# Mutations in a minibinder against cilia- and flagella-associated protein 36

The target was cilia- and flagella-associated protein 36 from Sinocyclocheilus, possibly a single domain: MADDSEWVLESIAGYLSSPDWLIPLADFTENKCSVFDDEDENKLTYTDIHQQYKQLVERLLQNHMQEVGISEQQFLHACSSFSKTKTLQAVFQPVVATDDFQMFRSLMVQKNMELQLQALHVIKERNGGLPECLTDGVDVVSELEQREMKILQEVLK

The starting design was a 65-residue minibinder: SEENEEELRRLQKMLEMYQEQLKEIMKQIEETDSDDEAEELMIAAFVVALMLIIIRIRMRKIRNQ

Structure prediction before any mutation:
Amino acid sequence: MADDSEWVLESIAGYLSSPDWLIPLADFTENKCSVFDDEDENKLTYTDIHQQYKQLVERLLQNHMQEVGISEQQFLHACSSFSKTKTLQAVFQPVVATDDFQMFRSLMVQKNMELQLQALHVIKERNGGLPECLTDGVDVVSELEQREMKILQEVLK
Amino acid sequence: SEENEEELRRLQKMLEMYQEQLKEIMKQIEETDSDDEAEELMIAAFVVALMLIIIRIRMRKIRNQ
Repeated sequence: MADDSEWVLESIAGYLSSPDWLIPLADFTENKCSVFDDEDENKLTYTDIHQQYKQLVERLLQNHMQEVGISEQQFLHACSSFSKTKTLQAVFQPVVATDDFQMFRSLMVQKNMELQLQALHVIKERNGGLPECLTDGVDVVSELEQREMKILQEVLK
Repeated sequence: SEENEEELRRLQKMLEMYQEQLKEIMKQIEETDSDDEAEELMIAAFVVALMLIIIRIRMRKIRNQ
């Protein structure tokens, strides 16, 4: 059979762009990101949350492979035969974060900042501005956007 | 079984090899100034991370038999 490796990798790439993958990961990051901040110190709970993330990723991939009939051996063979395909940058970060703690931490910090910005935008739209107790005289939205961009630049570099 | 323990030992060696390879790739991504090289390295990191995930899935299956 010609090129079982290409079929396997295409199935995985399609799955990694699908709601069956994206929704559980978004739920996990949204529910767990609040303890992550951009201070230099790594907290003890980060390791536990990272372990839970690994288990989720492994379960999701195992379930997809079972559903479509891809064995672990077929996958390993396909990966070792890998040739360049089109790049899906949004697909790379969640997978690499499974085995790179700093990328996992950055992903969680970025999601936490995203959620804070969304909440502030909702408050700003409803009130015609932000209450002073939330800002203390500072443009919080601009500051969070600048911090988010800085973190994103570090992840992409 | 003896076959299962031999396979687990083989998978553990592969796991350690690919873990070290991923660390080296991430270091090279951090050090490079070339956007084209960084993209190539990120694709390589993605493939290695997938292999690590699958190796751990297989090891867990063997342990839980």

The site was largely helical, with a hydrophobic stretch (target F75, L76, C79, F92, V95 and V96) bordered by acidic E58, E72 and D99. The binder met it mainly through its second helix. All structures and outcomes described here were computed, and none came from an assay.

## 1. L22Y+V47D+L52E+R56K

Binder L22 and L52 lay against target D99, V47 touched target C79 and F82, and R56 formed salt bridges with target E58 and D99. The predicted effect of the mutations was much weaker binding. No reliable pose emerged, perhaps because new carboxylates faced both a hydrophobic patch and an acidic residue.

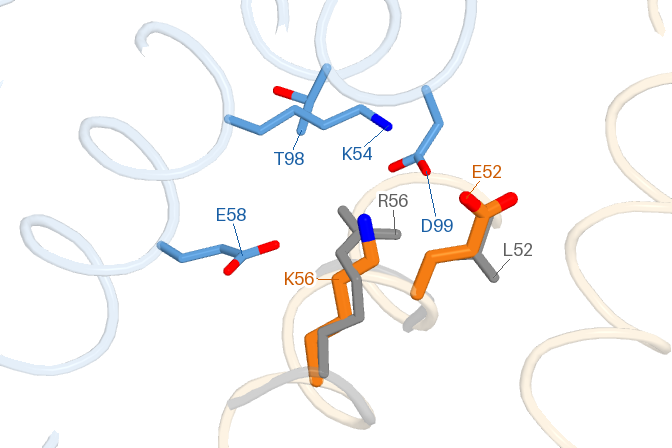
R56K and L52E overlaid on the earlier pose near target E58 and D99, with old side chains gray, new ones orange and target residues blue. Throughout, dashed lines are the polar contacts of just the one model drawn; only those that persist from model to model count as bonds in the text.

## 2. V47F+A49Y+M51Y+R58H

Binder V47, A49 and M51 rested on target F82, V95 and L76 respectively, while R58 grazed target E72. Predicted affinity decreased sharply relative to the working design. The complex could not be modelled with confidence, and three added rings may have crowded the interface.

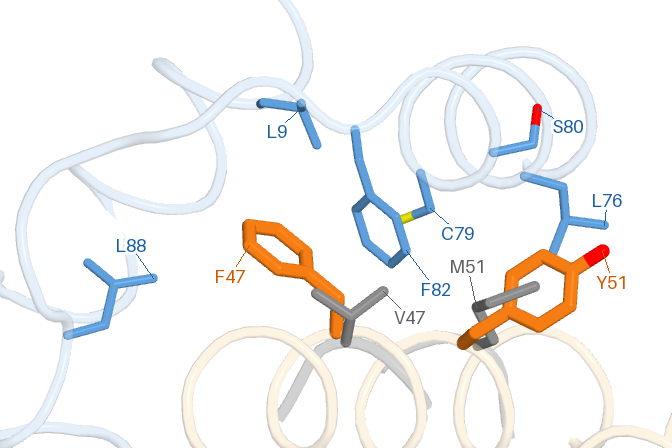
M51Y and V47F beside target L76, C79 and F82.

## 3. E40R+L52F+I54V

Binder E40 brushed target K84, L52 touched target D99, and I54 nestled among target M65, E72, F75 and L76. The mutations rendered the binder far less potent in the prediction. Its placement became uncertain, possibly because valine underfilled the hydrophobic patch or arginine repelled target K84.

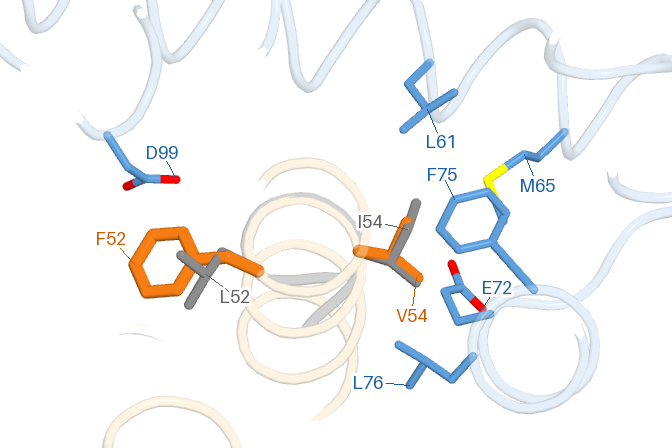
I54V and L52F near target F75, L76 and D99.

## 4. E40G+M42V+L52Y+I57E

Besides E40 and L52, this variant altered binder M42, which contacted target F92 and M103, and I57, which contacted target E58, Q62 and E72. Computed affinity fell steeply, and no dependable pose remained. A glutamate between two target acids was one plausible cause, and helix-weakening glycine another.

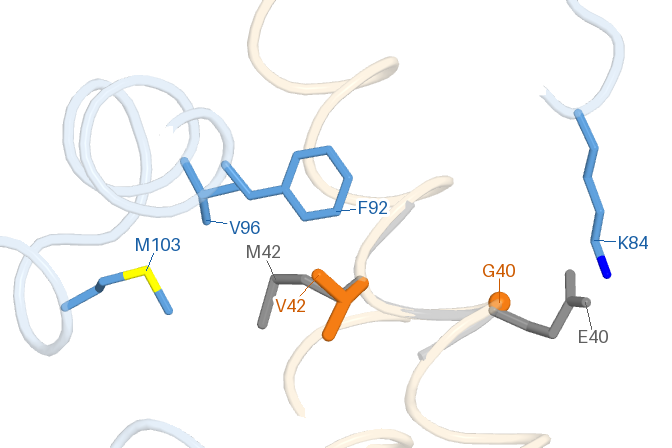
M42V and E40G overlaid on the earlier pose near target K84, F92 and M103.

## 5. E30K+E40N+I43F+I57Q

Binder I43 lay on target F82 and F92, I57 and E40 sat as before, and E30 had no stable partner. Versus the working design, the variant was predicted to bind about equally well, and it was not kept.

Binder F43 spread over target S83, K84, T85 and F92, while N40 hydrogen-bonded to target K84 and Q57 to the backbone of target E58. Binder I53 lost target V57 and L61, so gains and losses may have cancelled.

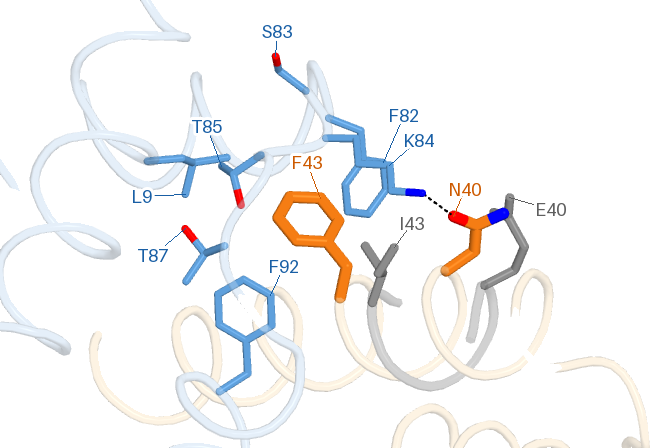
I43F and E40N beside target K84, T85 and F92.

## 6. D33S+I43D+I53A+R58F

Binder I53 was set against target V57, E58, L61 and T98. I43 touched target F82 and F92, R58 skimmed target E72, and loop residue D33 made no lasting contact. Predicted binding went up, and this variant became the working design.

In a shifted pose, binder F58 covered target M65, E72, F75 and L76. Binder D43 gained a salt bridge to target K86 and a hydrogen bond to Q89, while A53 touched target D99 and the first helix lost its contacts with target V96, D99 and D100. A ring on the hydrophobic patch and an acid beside lysines both seemed well matched, although neither was tested alone.

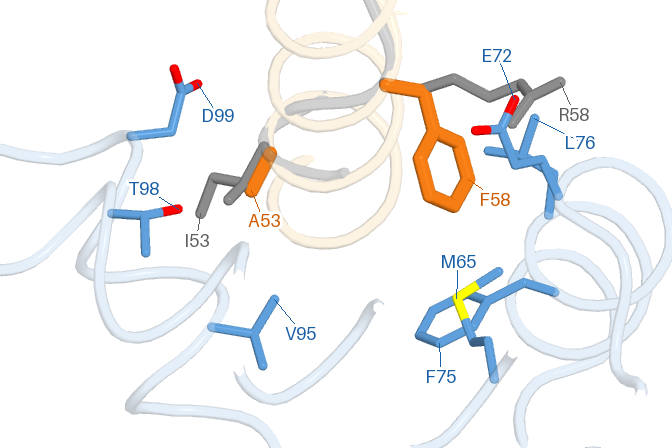
I53A and R58F near target M65, F75, L76 and D99, with the old binder overlaid on the new pose.

## 7. F46T+R56F+F58K

Binder F46 contacted target F82, Q89, F92 and V96, R56 paired with target D99, and F58 occupied its new patch. Binding was predicted to become much weaker. No credible pose was found, probably because two aromatic contacts and a salt bridge were removed together.

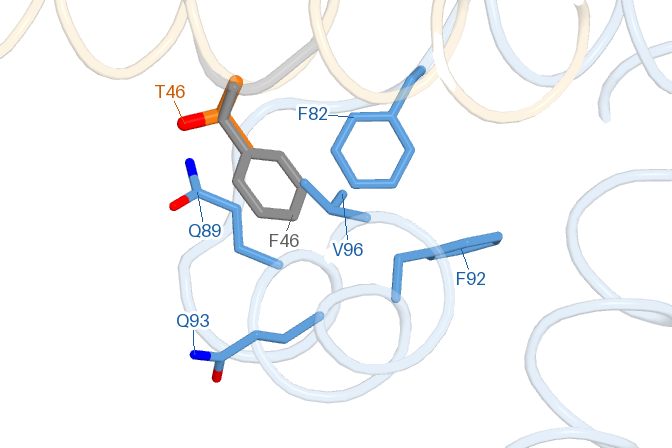
F46T overlaid on the earlier pose among target F82, Q89, F92 and V96.

## 8. E40D+F58Y+R60F

Binder R60 formed a salt bridge with target E58 close to the like-charged K54, F58 lay on target M65, F75 and L76, and E40 grazed target K84. Modelled affinity decreased greatly, leaving no trustworthy pose. Losing the charge pair or pressing a hydroxyl into the hydrophobic patch could have been responsible.

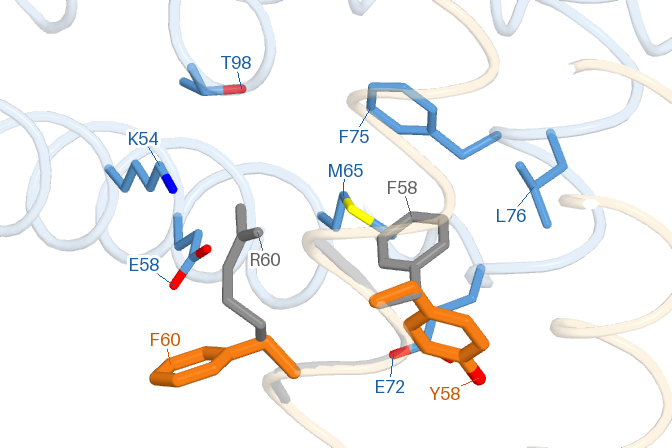
F58Y and R60F overlaid on the earlier pose near target E58, F75 and L76.

## 9. R10I+L11W+L50F+I54L

Binder L50 sat among target C79, F92, V95 and V96, and I54 against target F75, L76 and C79. R10 and L11 only brushed target Q73 and L76. The mutations were predicted to leave the binder far less potent. No pose was well supported, and the larger rings at binder positions 11 and 50 may not have fitted.

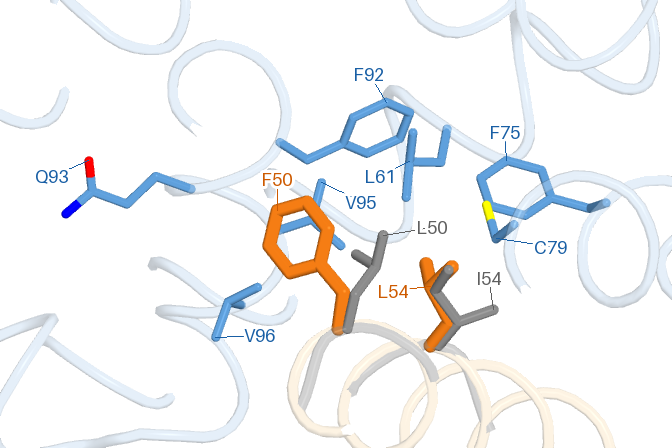
L50F and I54L overlaid on the earlier pose near target F75, C79, F92 and V95.

## 10. E40D+L52I+K61R

Binder K61 hydrogen-bonded to target Q62 and paired with target E72, whereas E40 and L52 had marginal contact with target K84 and D99. Predicted affinity rose, and all three mutations were carried forward.

Binder R61 kept the salt bridge and also lay along target E72, though the hydrogen bond disappeared. D40 had no regular partner, I52 remained marginal, and F46 gained target Q93. The broader guanidinium group may have suited the target glutamate, but its contribution was not isolated.

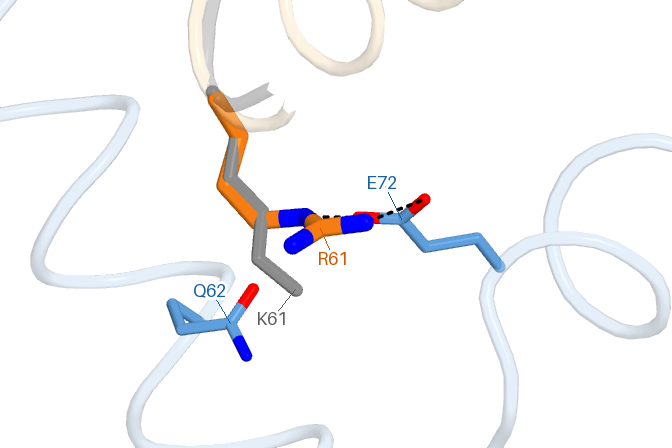
K61R beside target Q62 and E72.

## 11. N4D+I54L+R60K

Binder I54 touched target F75, L76 and C79, R60 paired with target E58, and N4 had no consistent contact. Versus the working design, the variant was computed to bind far worse.

The pose moved, binder L54 lost target C79, and the salt bridges from binder positions 43 and 60 disappeared. Chemically modest changes had apparently unsettled both ends of the interface.

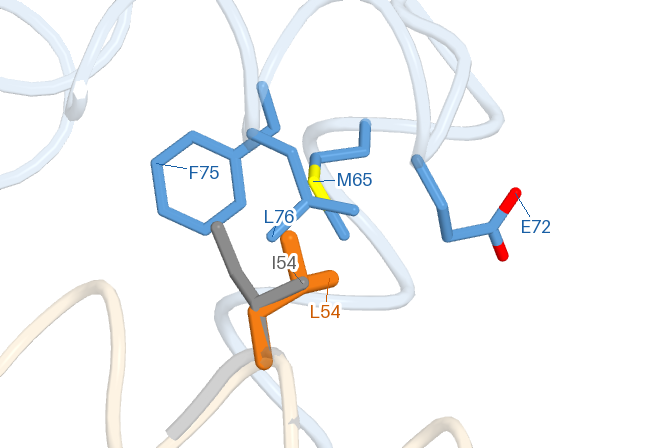
I54L near target F75 and L76, with the old binder overlaid on the new pose.

## 12. R10V+E39Y+A49S+A53M

Binder E39 formed a salt bridge with target K86. R10 skimmed target Q73, A49 target V96, and A53 target V95, V96, T98 and D99. Predicted binding went down markedly, with no convincing pose. The lost charge pair may have mattered, as may methionine's bulk where alanine had allowed a close approach.

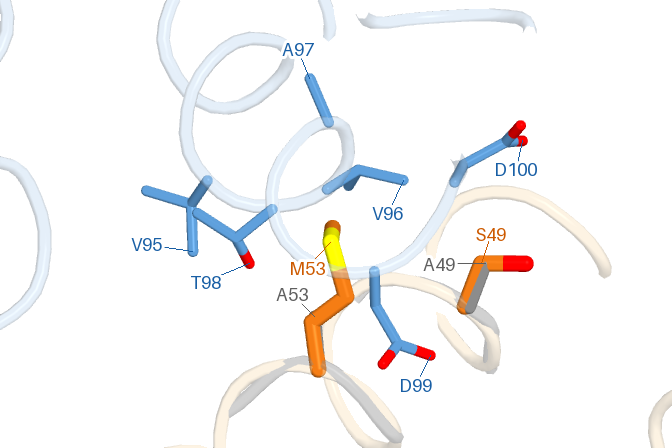
A53M and A49S overlaid on the earlier pose near target V95, V96 and D99.

## 13. E6A+R10M+E37T+A38K

Of these four binder residues, only R10 reached the target, lightly, at Q73. Binding was expected to be neither stronger nor weaker, and the working design was retained. Binder M10 made the same faint contact and the others none that lasted, consistent with positions outside the main interface.

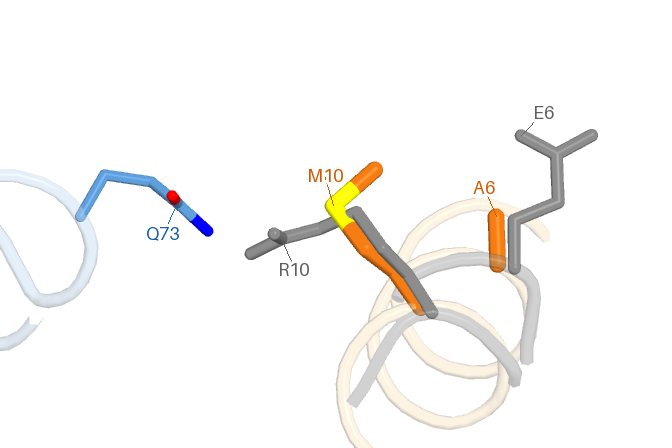
R10M and E6A, shown with target Q73.

## 14. E16D+I54L+R60K

The mutations at binder I54 (on target F75, L76 and C79) and R60 (paired with target E58) returned alongside one at E16, which had no steady partner. Computed affinity decreased substantially.

The binder shifted, and neither L54 nor K60 held a stable contact. Aspartate favors helices less than glutamate does, but the contacts did not reveal which mutation drove the displacement.

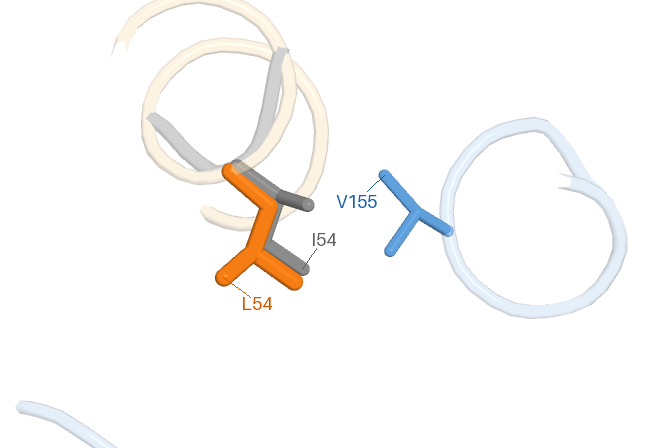
I54L and target V155, with the old binder overlaid on the new pose.

## 15. A53I+F58L+I62L

Binder A53 lightly touched target V95, V96, T98 and D99, F58 covered target M65, E72, F75 and L76, and I62 grazed target E72. The mutations rendered the binder less potent in the model.

The pose shifted, with the restored I53 back on target V57, E58, L61 and T98. Binder L58 reached only target E72, and D43 lost target K84 and Q89. This suggested that a small residue at binder position 53 and a ring at 58 worked together.

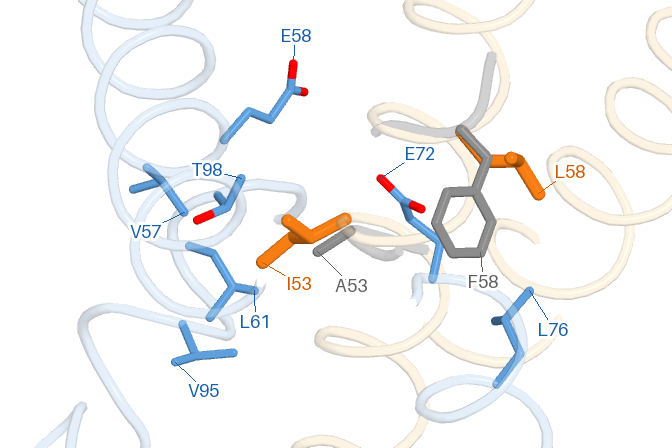
A53I and F58L near target L61, E72 and T98, with the old binder overlaid on the new pose.

## 16. A49K+I54L+R60K

Binder A49 brushed target V96, I54 lay on target F75, L76 and C79, and R60 paired with target E58. Predicted affinity rose, and this variant became the working design.

Binder L54 kept all three contacts and added target V95, K60 lay against target E58 with the salt bridge intact, and K49 lightly touched target V96 and D100. Since I54L+R60K had fared badly in variants 11 and 14, its effect evidently depended on the accompanying mutation. K49 may have steadied the pose through attraction to acidic target D100, although it formed no salt bridge.

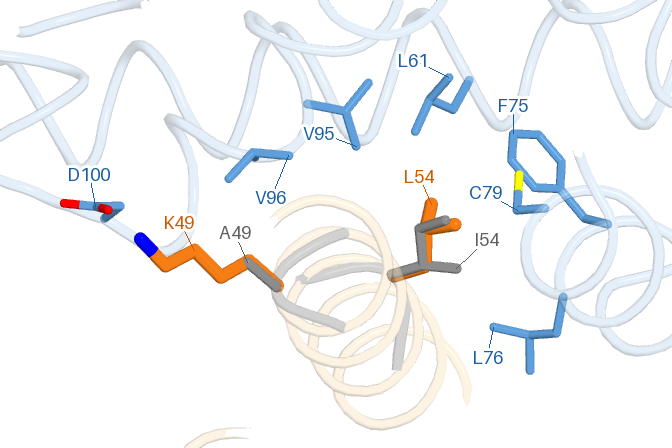
I54L and A49K near target F75, C79, V95 and D100.

## 17. E39R+L50V+F58Y

Binder L50 contacted target C79, F82, F92, V95 and V96, F58 lay on its usual patch, and E39 now only grazed target K86. Versus the working design, the variant was predicted to bind worse and was set aside.

Binder V50 retained only target F92 and V96, Y58 lost target M65 and F75, and R39 had no stable partner. Thinner hydrophobic packing at both sites was the likely explanation.

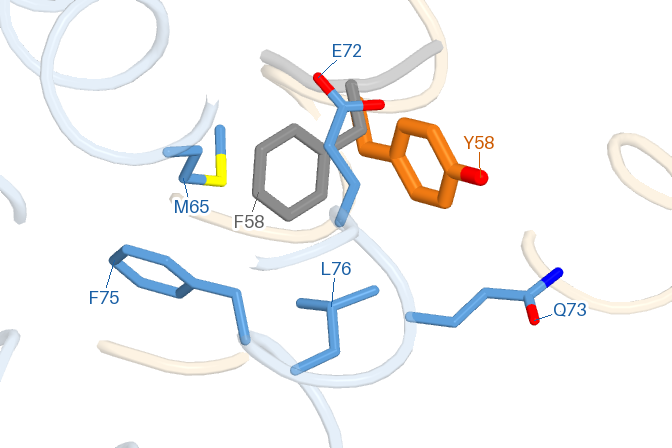
F58Y beside target M65, E72, F75 and L76.

## The final design and the target's preferences

The best design was variant 16, which also carried the mutations of variants 6 and 10: SEENEEELRRLQKMLEMYQEQLKEIMKQIEETSSDDEAEDLMDAAFVVKLMIALIRIFMKRIRNQ

It was predicted to bind far better than the starting design, with a confidently modelled interface.

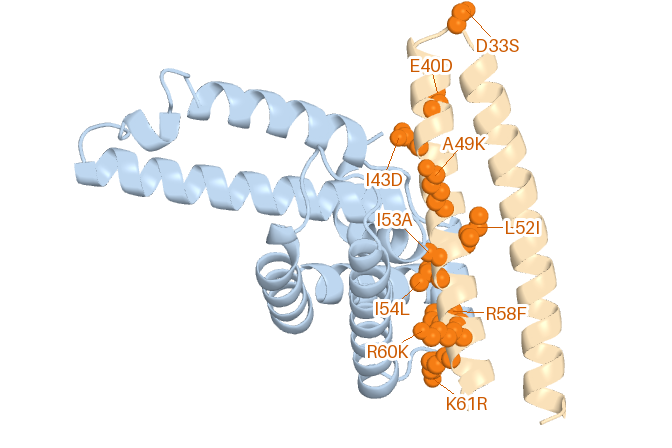
The final complex, with the target pale blue, the binder pale orange and side chains differing from the start as orange spheres.

The predictions favored a hydrophobic stripe along the binder's second helix. Binder F46 and L50 covered target F92 and V96, V47 met target F82, M51 and L54 met target L76 and C79, and F58 covered target M65 and F75. Complementary charges bordered this stripe, with binder D43 at target K86 and basic R56, K60 and R61 at target D99, E58 and E72 respectively. Alanine was preferred at binder position 53, and L54 with K60 was favored only in the company of K49.

Because mutations always came in groups, the features to avoid were inferred. The predictions disfavored variants with charge in the stripe, larger or smaller residues at binder position 50, bulk at 53, replacements for phenylalanine at 46 or 58, or rings in place of the basic residues at 56 and 60.